# Fitting a minibinder to a four-helix bundle protein

How does a small protein grip a surface where greasy patches lie among charged side chains and exposed backbone? That was the problem posed by this site on a bacterial four-helix bundle protein. Its helices and loops mixed leucines, isoleucines and aromatic rings with lysines and arginines, and an extended tail ran on beyond them. Any polar group that a binder buried would need a partner in place of water.

The structures were modelled, and every verdict on binding was a prediction drawn from them, not a measurement.

The target sequence: MTEGNKSKPITSFKDLVIWKTGKELAADIYRITQSFPQEERFGLTDQMRRTSVSIPSNIAEGFNRKYSTDYKKFLYMALGFCGELDTQLEIALMLRLTNPAQIQKVVEKISHESGMLRKLLEKIEASIKERKGLKQKTSFEAPGASPDQT

The starting 74-residue minibinder: ELYLMAVYFLQDPDGNEFLVFIYQDDDGDYGARVMPVDPDTKVSYIATNVTRNSDGSFTYTAKEVDEEDLRRRR

The predicted pose of the binder on its target:
């Protein structure tokens, strides 16, 4: 229940665009693989579905970790699964299990998801490097920073 | 939907280290999440009064909170 307080902290991964996009991507993969031949049931159909579910699952797992170092690790795993899924789609195309028209939007969604994950990870990595370069700042102040602090 | 805008480093007076993630929602309002960097940290913060400056950076107020209160906000 959220009454009269518009400055609530962010406490749920379900509001994150990267998680919502990953969830939608998994649903898209289930739809695409539904038409795969039965002999792929324990092959690419199973592998692609597992990979696609792992993307939002790792985002959620990392978000629920207390420490940013753990969050970073799970985000890298989600990014890795994006690359794995992209590869599996290429193989499915090569084997003619699907076609470019059926997967065009999914390919774009994987690219978008990967881009968002990379940008988040880049900002995390930059903040960690800035921390090591800014050891000289030892007193607490109300935070406020320009984009160019280095 | 929440869109990532920035990630900042924050160190409190006792030397505890945090990352602050700034997001914008669909209404254009800003929010933040504060995560300790590593396991030695026993204090928790939320960020309030998140505003965007004319140079594109963000200003926020870090407020110490009880971990029990933070869990109840989930």
């Amino acid at each position: 229940m959220t009454e009269g307080n518009k400055s609530k902290p962010i406490t749920s991964f379900k509001d994150l665009v990267i998680w919502k996009t990953g969830k939608e991507l998994a649903a898209d993969i289930y739809r695409i693989t539904q038409s795969f031949p039965q002999e792929e049931r324990f092959g690419l159909t199973d592998q692609m579905r597992r990979t696609s579910v792992s993307i939002p699952s790792n985002i959620a797992e990392g978000f629920n970790r207390k420490y940013s170092t753990d969050y970073k690790k799970f985000l890298y795993m989600a990014l890795g699964f994006c690359g794995e899924l992209d590869t599996q789609l290429e193989i499915a195309l090569m084997l003619r299990l699907t076609n470019p028209a059926q997967i065009q939007k999914v390919v774009e969604k994987i690219s978008h998801e990967s881009g968002m994950l990379r940008k988040l990870l880049e900002k995390i990595e930059a903040s960690i490097k800035e921390r090591k370069g800014l050891k000289q700042k030892t007193s607490f102040e109300a935070p406020g920073a320009s984009p160019d602090q280095t | 939907e929440l869109y990532l805008m920035a990630v900042y480093f924050l160190q409190d007076p006792d030397g505890n280290e945090f990352l602050v993630f700034i997001y914008q929602d669909d209404d254009g309002d800003y929010g933040a999440r504060v995560m300790p960097v590593d396991p030695d940290t026993k204090v928790s913060y939320i960020a309030t009064n998140v505003t965007r400056n004319s140079d594109g950076s963000f200003t926020y107020t870090a407020k110490e909170v009880d971990e029990e209160d933070l869990r109840r906000r989930r």

A script chose the replacements, making each variant from the best design so far, the incumbent. Residues belong to the binder unless marked as the target's.

## Strand 6 and the target's tail

We began with Y60L, on strand 6, where the tyrosine had no lasting contact with the target. The modelled interface improved, and Y60L was carried forward. Leucine rested against target T138 while its backbone hydrogen-bonded to that of target K137 and S139. Nearby, F58 and E64 gained backbone bonds to target Q136 and E141, respectively. The smaller side chain probably let the strand lie close enough to pair with the tail.

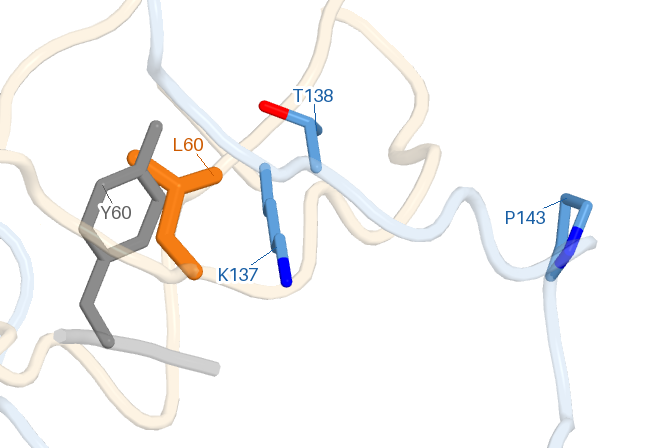
Y60L beside target K137, T138 and P143, with the old side chain gray, the new one orange and target residues blue. Here and below, any dashes link polar atoms that lie close in one sampled model; the description keeps to bonds found in a majority of the models.

R33I/L60Y combined a return to tyrosine with the replacement of R33, on strand 3, which lay against target F63 and hydrogen-bonded to its backbone. The modelled interface deteriorated sharply. I33 packed against target I10 and F63 without that bond, and although Y60 touched target T138, backbone pairing along the tail was lost. Both losses may have contributed.

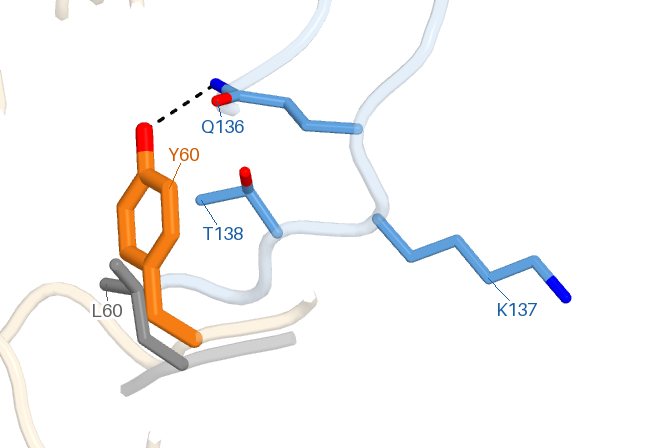
L60Y with target Q136, K137 and T138.

Next came D38E/T48E/E64Q. Loop residue D38 grazed target Y67 and T69, T48 on strand 4 had no regular partner, and E64 paired with the backbone of target E141 and touched target P143. The modelled interface was essentially unchanged, so the incumbent stayed. Q64 kept those contacts, which presumably needed no charge. E38 remained peripheral, while E48 sat near the like charge of target E141.

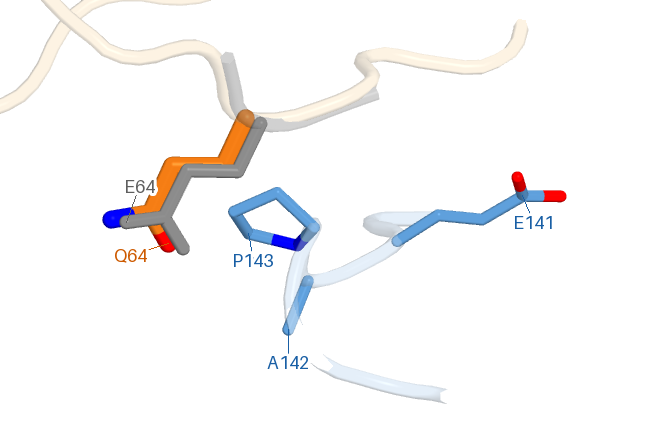
E64Q with target E141, A142 and P143.

## The central sheet and the binder's helix

In D12P/F21P, prolines replaced D12, on strand 1 against target F140, and F21, on strand 2 among target Y71, L120 and I124. A large deterioration of the modelled interface followed. P12 still reached target F140, but P21 lost the ring's partners. Proline also lacks the backbone NH that strands use to pair, so either an emptied hydrophobic patch or a disturbed sheet could have been responsible.

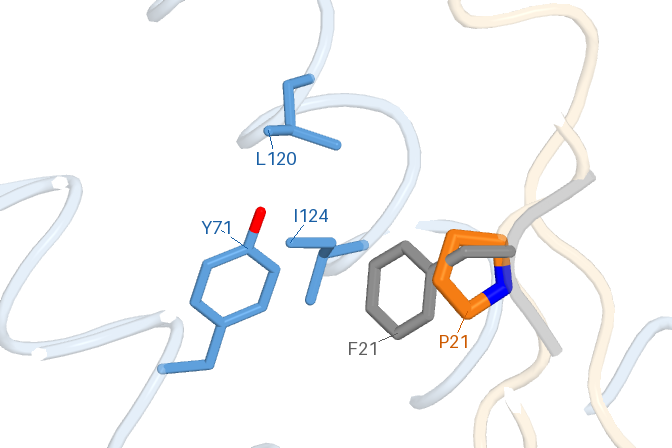
F21P with target Y71, L120 and I124.

R73L altered the binder's helix, where arginine only brushed target T11. The modelled interface held level, and the replacement was left behind. Leucine made similarly faint contact with target P9 and T11, suggesting that little depended on this side chain.

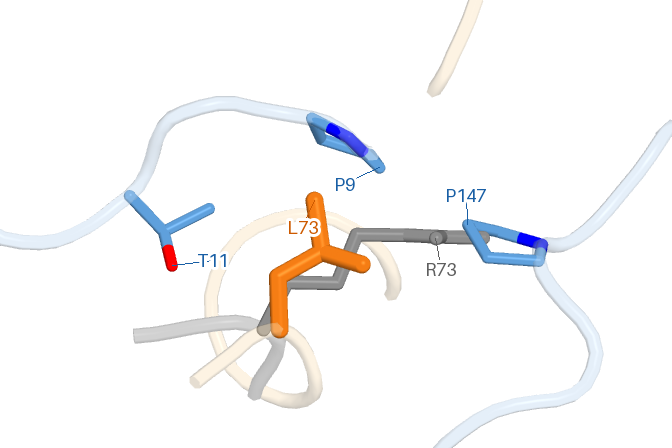
R73L with target P9, T11 and P147.

## Strand 1 and its neighbours

L2I/Y8L/R33E spanned strands 1 and 3. L2 nestled against target I10, D15 and L16 and paired with the backbone of target D15 and V17; Y8 touched target Q136, and R33 held target F63. Here the modelled interface deteriorated greatly. I2 kept its packing but lost the bond to target V17, while L8 and E33 merely skimmed target S127 and I10, respectively. Losing the arginine's bond was a plausible cause, though the strand 1 changes could have shared the blame.

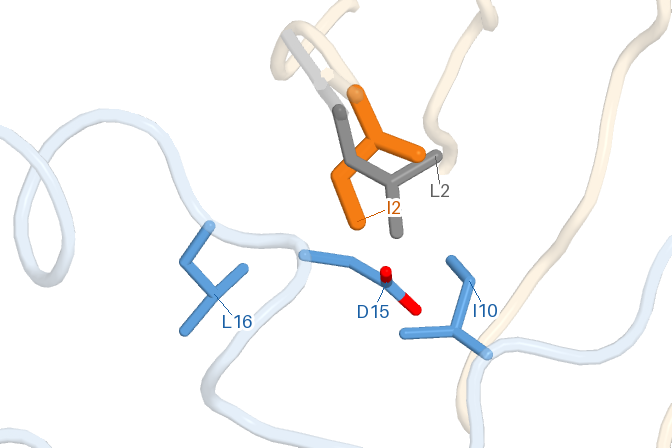
L2I with target I10, D15 and L16.

F9Y added a hydroxyl to a strand 1 ring lying against target R131. It made no appreciable difference to the modelled interface and was not kept. Tyrosine lay against the same arginine, so the ring apparently sufficed.

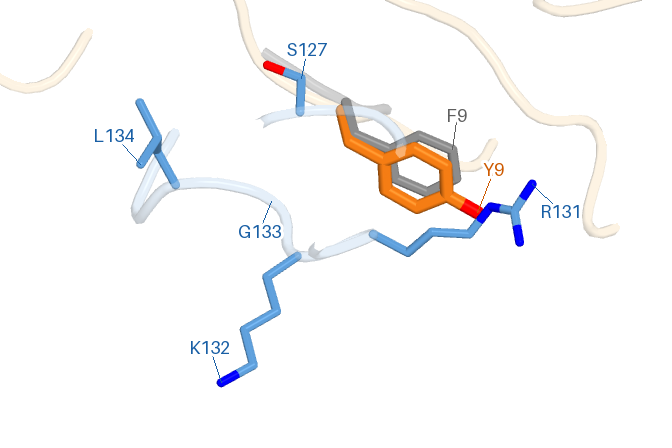
F9Y with target S127, R131, K132 and L134.

L2F/M5L/P13R enlarged the leucine beside target I10, D15 and L16. It also replaced M5, which grazed target K123, and loop residue P13, which touched target F140. The modelled interface came out about even, leaving the incumbent in place. Yet the binder had shifted: F2 met target K8, I10 and D15, R13 hydrogen-bonded to target S146, and D25 and D27 formed salt bridges with target K8. Losses at target Q136, K137 and F140 may have cancelled those gains.

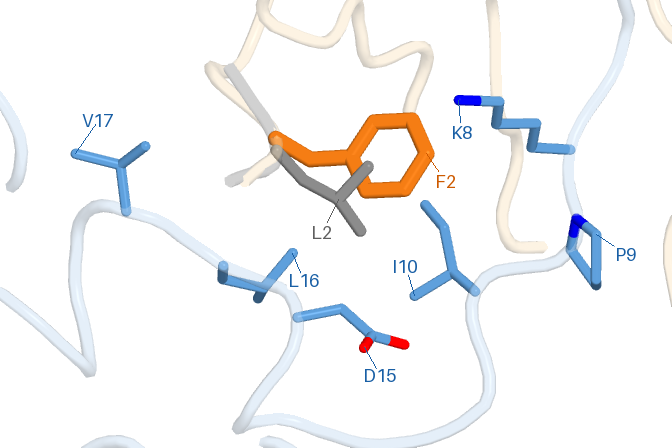
L2F with target K8, I10, D15, L16 and V17.

## The sheet against the target's helices

L4F/P39E changed a strand 1 leucine resting on target L120 and K123, and a loop proline resting on target Y67. With this pair the modelled interface improved, and both joined the incumbent. F4 extended the packing to target K119, E39 stayed against target Y67, and F21 and V37 gained contact with target S68. The ring may have covered more of the lysines' hydrocarbon stems, or the loop may have settled better without proline; neither replacement was tried alone.

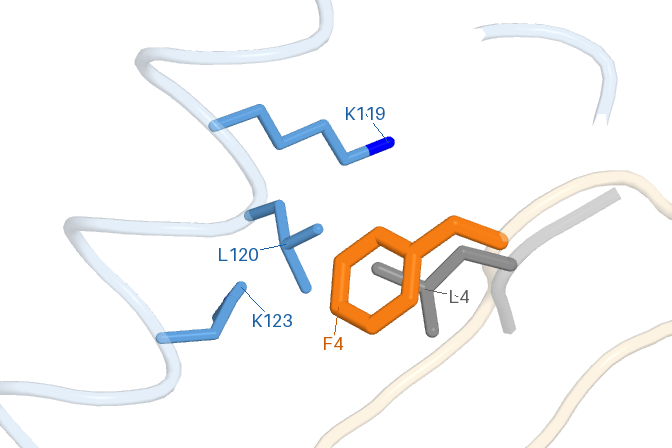
L4F with target K119, L120 and K123.

F21I/M35W redistributed bulk between strands 2 and 3. F21 touched target S68, Y71, L120 and I124, and M35 touched target Y67, S68 and Y71. The modelled interface neither improved nor deteriorated appreciably, and the incumbent stood. In a shifted pose, I21 retained only target Y71, while W35 added target F63 and K66. The larger residue perhaps made up for the smaller.

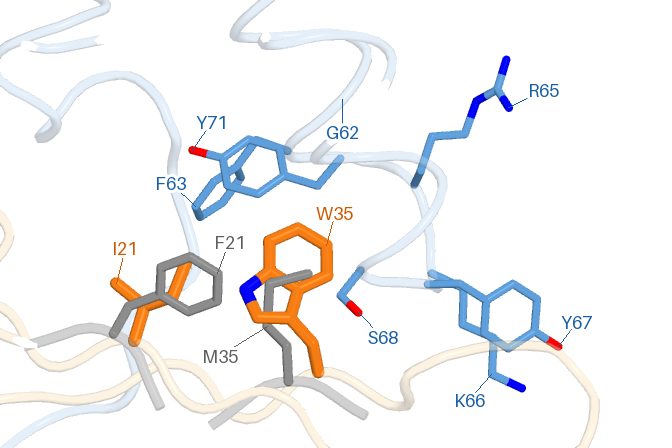
M35W and F21I with target F63, K66, Y67, S68 and Y71.

Then came E1M/A6D/F58Y. Terminal E1 lay against target V17 and K20, forming a salt bridge with the lysine; A6 on strand 1 had no stable contact; F58 paired with the backbone of target K137. The result was an improved modelled interface, and all three were carried forward. M1 gave up the salt bridge but spread across target D15, L16, V17 and K20. D6 formed a salt bridge with target K123, and Y58 added a backbone bond to target Q136. Broader packing and a well-placed charge were likely contributors, though their shares could not be separated.

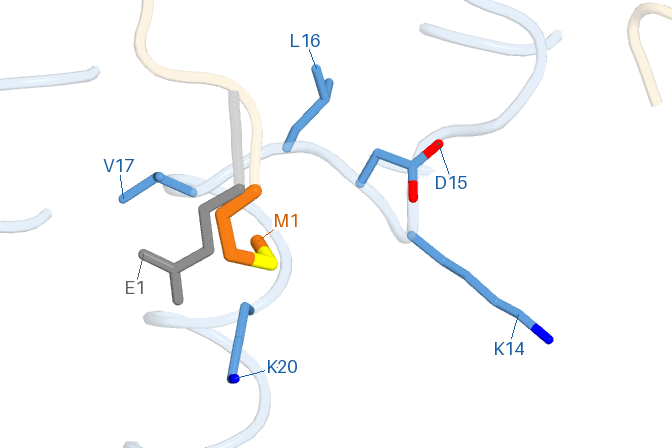
E1M with target D15, L16, V17 and K20.

## Where the target's helix meets its tail

Y8I replaced the ring against target Q136 with a branched aliphatic side chain. The modelled interface stayed much the same, and tyrosine was retained. I8 only brushed target S127 and Q136, and L19 lost touch with target S127, suggesting that these contacts mattered little.

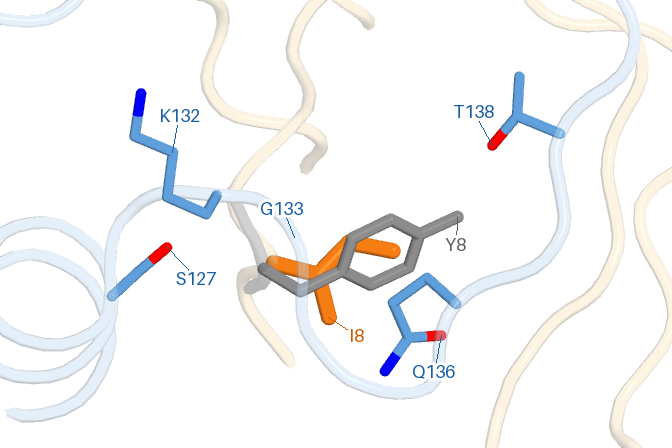
Y8I with target S127, K132 and Q136.

F9Y was tried on this incumbent too, where F9 both lay against target R131 and paired with the backbone of target K132. There was no real change in the modelled interface, and F9 stayed. Tyrosine preserved both interactions, its hydroxyl apparently adding nothing useful.

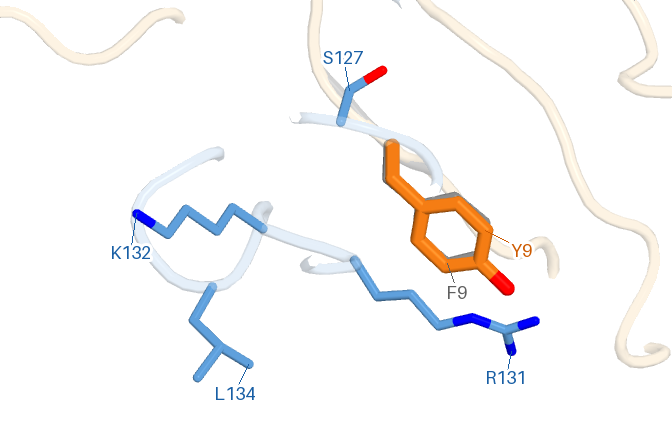
F9Y with target S127, R131, K132 and L134.

F4W/M5G/R33N enlarged the ring against target K119, L120 and K123, removed a side chain grazing target K119, and shortened the residue bonded to target F63. The modelled interface deteriorated. W4 kept its partners, but G5 had none, N33 lost the hydrogen bond, and M1 slipped from target D15 and L16. Asparagine was probably too short to stand in for arginine, and glycine may also have loosened strand 1.

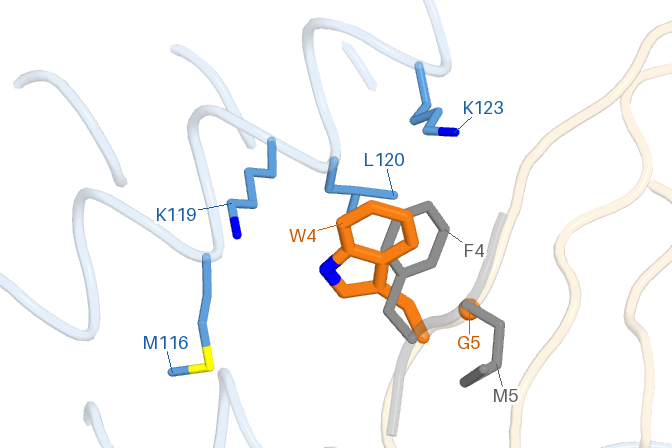
F4W and M5G with target M116, K119, L120 and K123.

F9Y/V37K changed the ring beside target R131 together with a loop valine whose backbone bonded to target S68 and T69. The modelled interface remained comparable, and neither was adopted. K37 kept those bonds, as might be expected of main-chain contacts. Y9 gained a backbone bond to target L134 and D6 a salt bridge to target K132, perhaps offset by losses such as V7's bond to target S127.

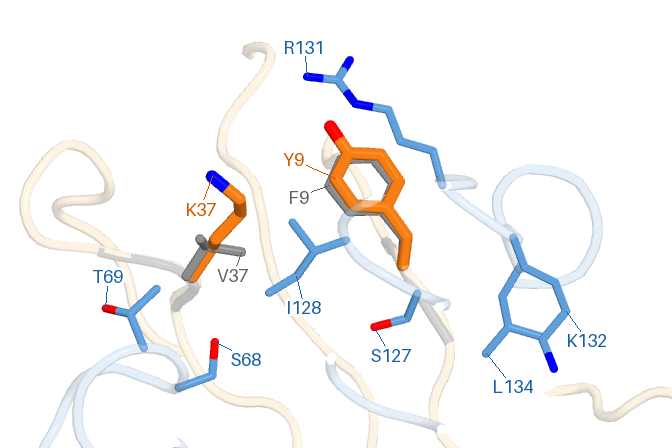
V37K and F9Y with target S68, T69, R131, K132 and L134.

F9Y/R73L coupled the same ring replacement with that of the helix arginine, now resting on target T11. Again the modelled interface held steady, as did the incumbent. Y9 kept the contacts of F9, and L73 touched target T11 and bonded to it through the backbone, while V7 and L19 lost contacts with target S127. Both replacements seemed simply to be tolerated.

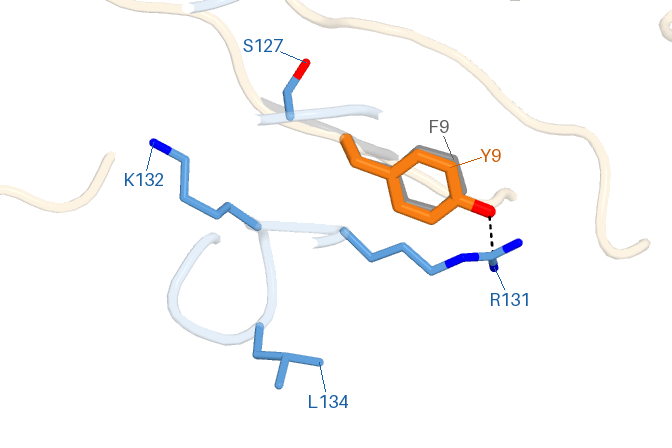
F9Y with target S127, R131, K132 and L134.

## The whole interface

The best design carried E1M/L4F/A6D/P39E/F58Y/Y60L. Its modelled interface was greatly improved over the start and was predicted with confidence.

Its sequence: MLYFMDVYFLQDPDGNEFLVFIYQDDDGDYGARVMPVDEDTKVSYIATNVTRNSDGSYTLTAKEVDEEDLRRRR

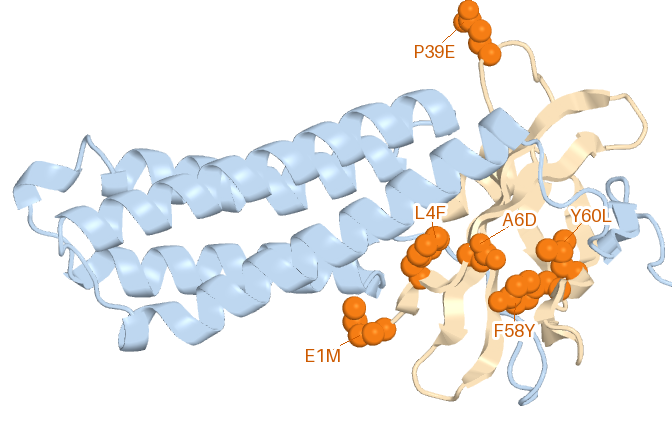
The final complex, with the target pale blue, the binder pale orange and side chains that differ from the start as orange spheres.

What did this target want? The predictions favored a binder strand paired with the backbone of target K137, S139 and E141, with leucine rather than tyrosine at binder position 60, the only gain traced to a single replacement. Across the bundle they favored hydrophobic side chains: M1 and L2 around target L16, F4 and F21 around target L120, and M35 against target Y67 and Y71. Acidic D6 and E17 met target K123 and R131, respectively, while the long donor R33 reached the backbone of target F63. Support for M1, F4 and D6 came only from combined replacements, and E17 was never varied.

The predictions disfavored every variant that removed R33, though each carried other changes, and also the pair of prolines within strands. A smaller residue at position 21 was tolerated as isoleucine alongside W35. The replacements tried alone at binder positions 8, 9 and 73 made little difference. Overall, the models favored keeping the strands paired, the hydrophobic patches covered and the polar side chains within reach of their partners.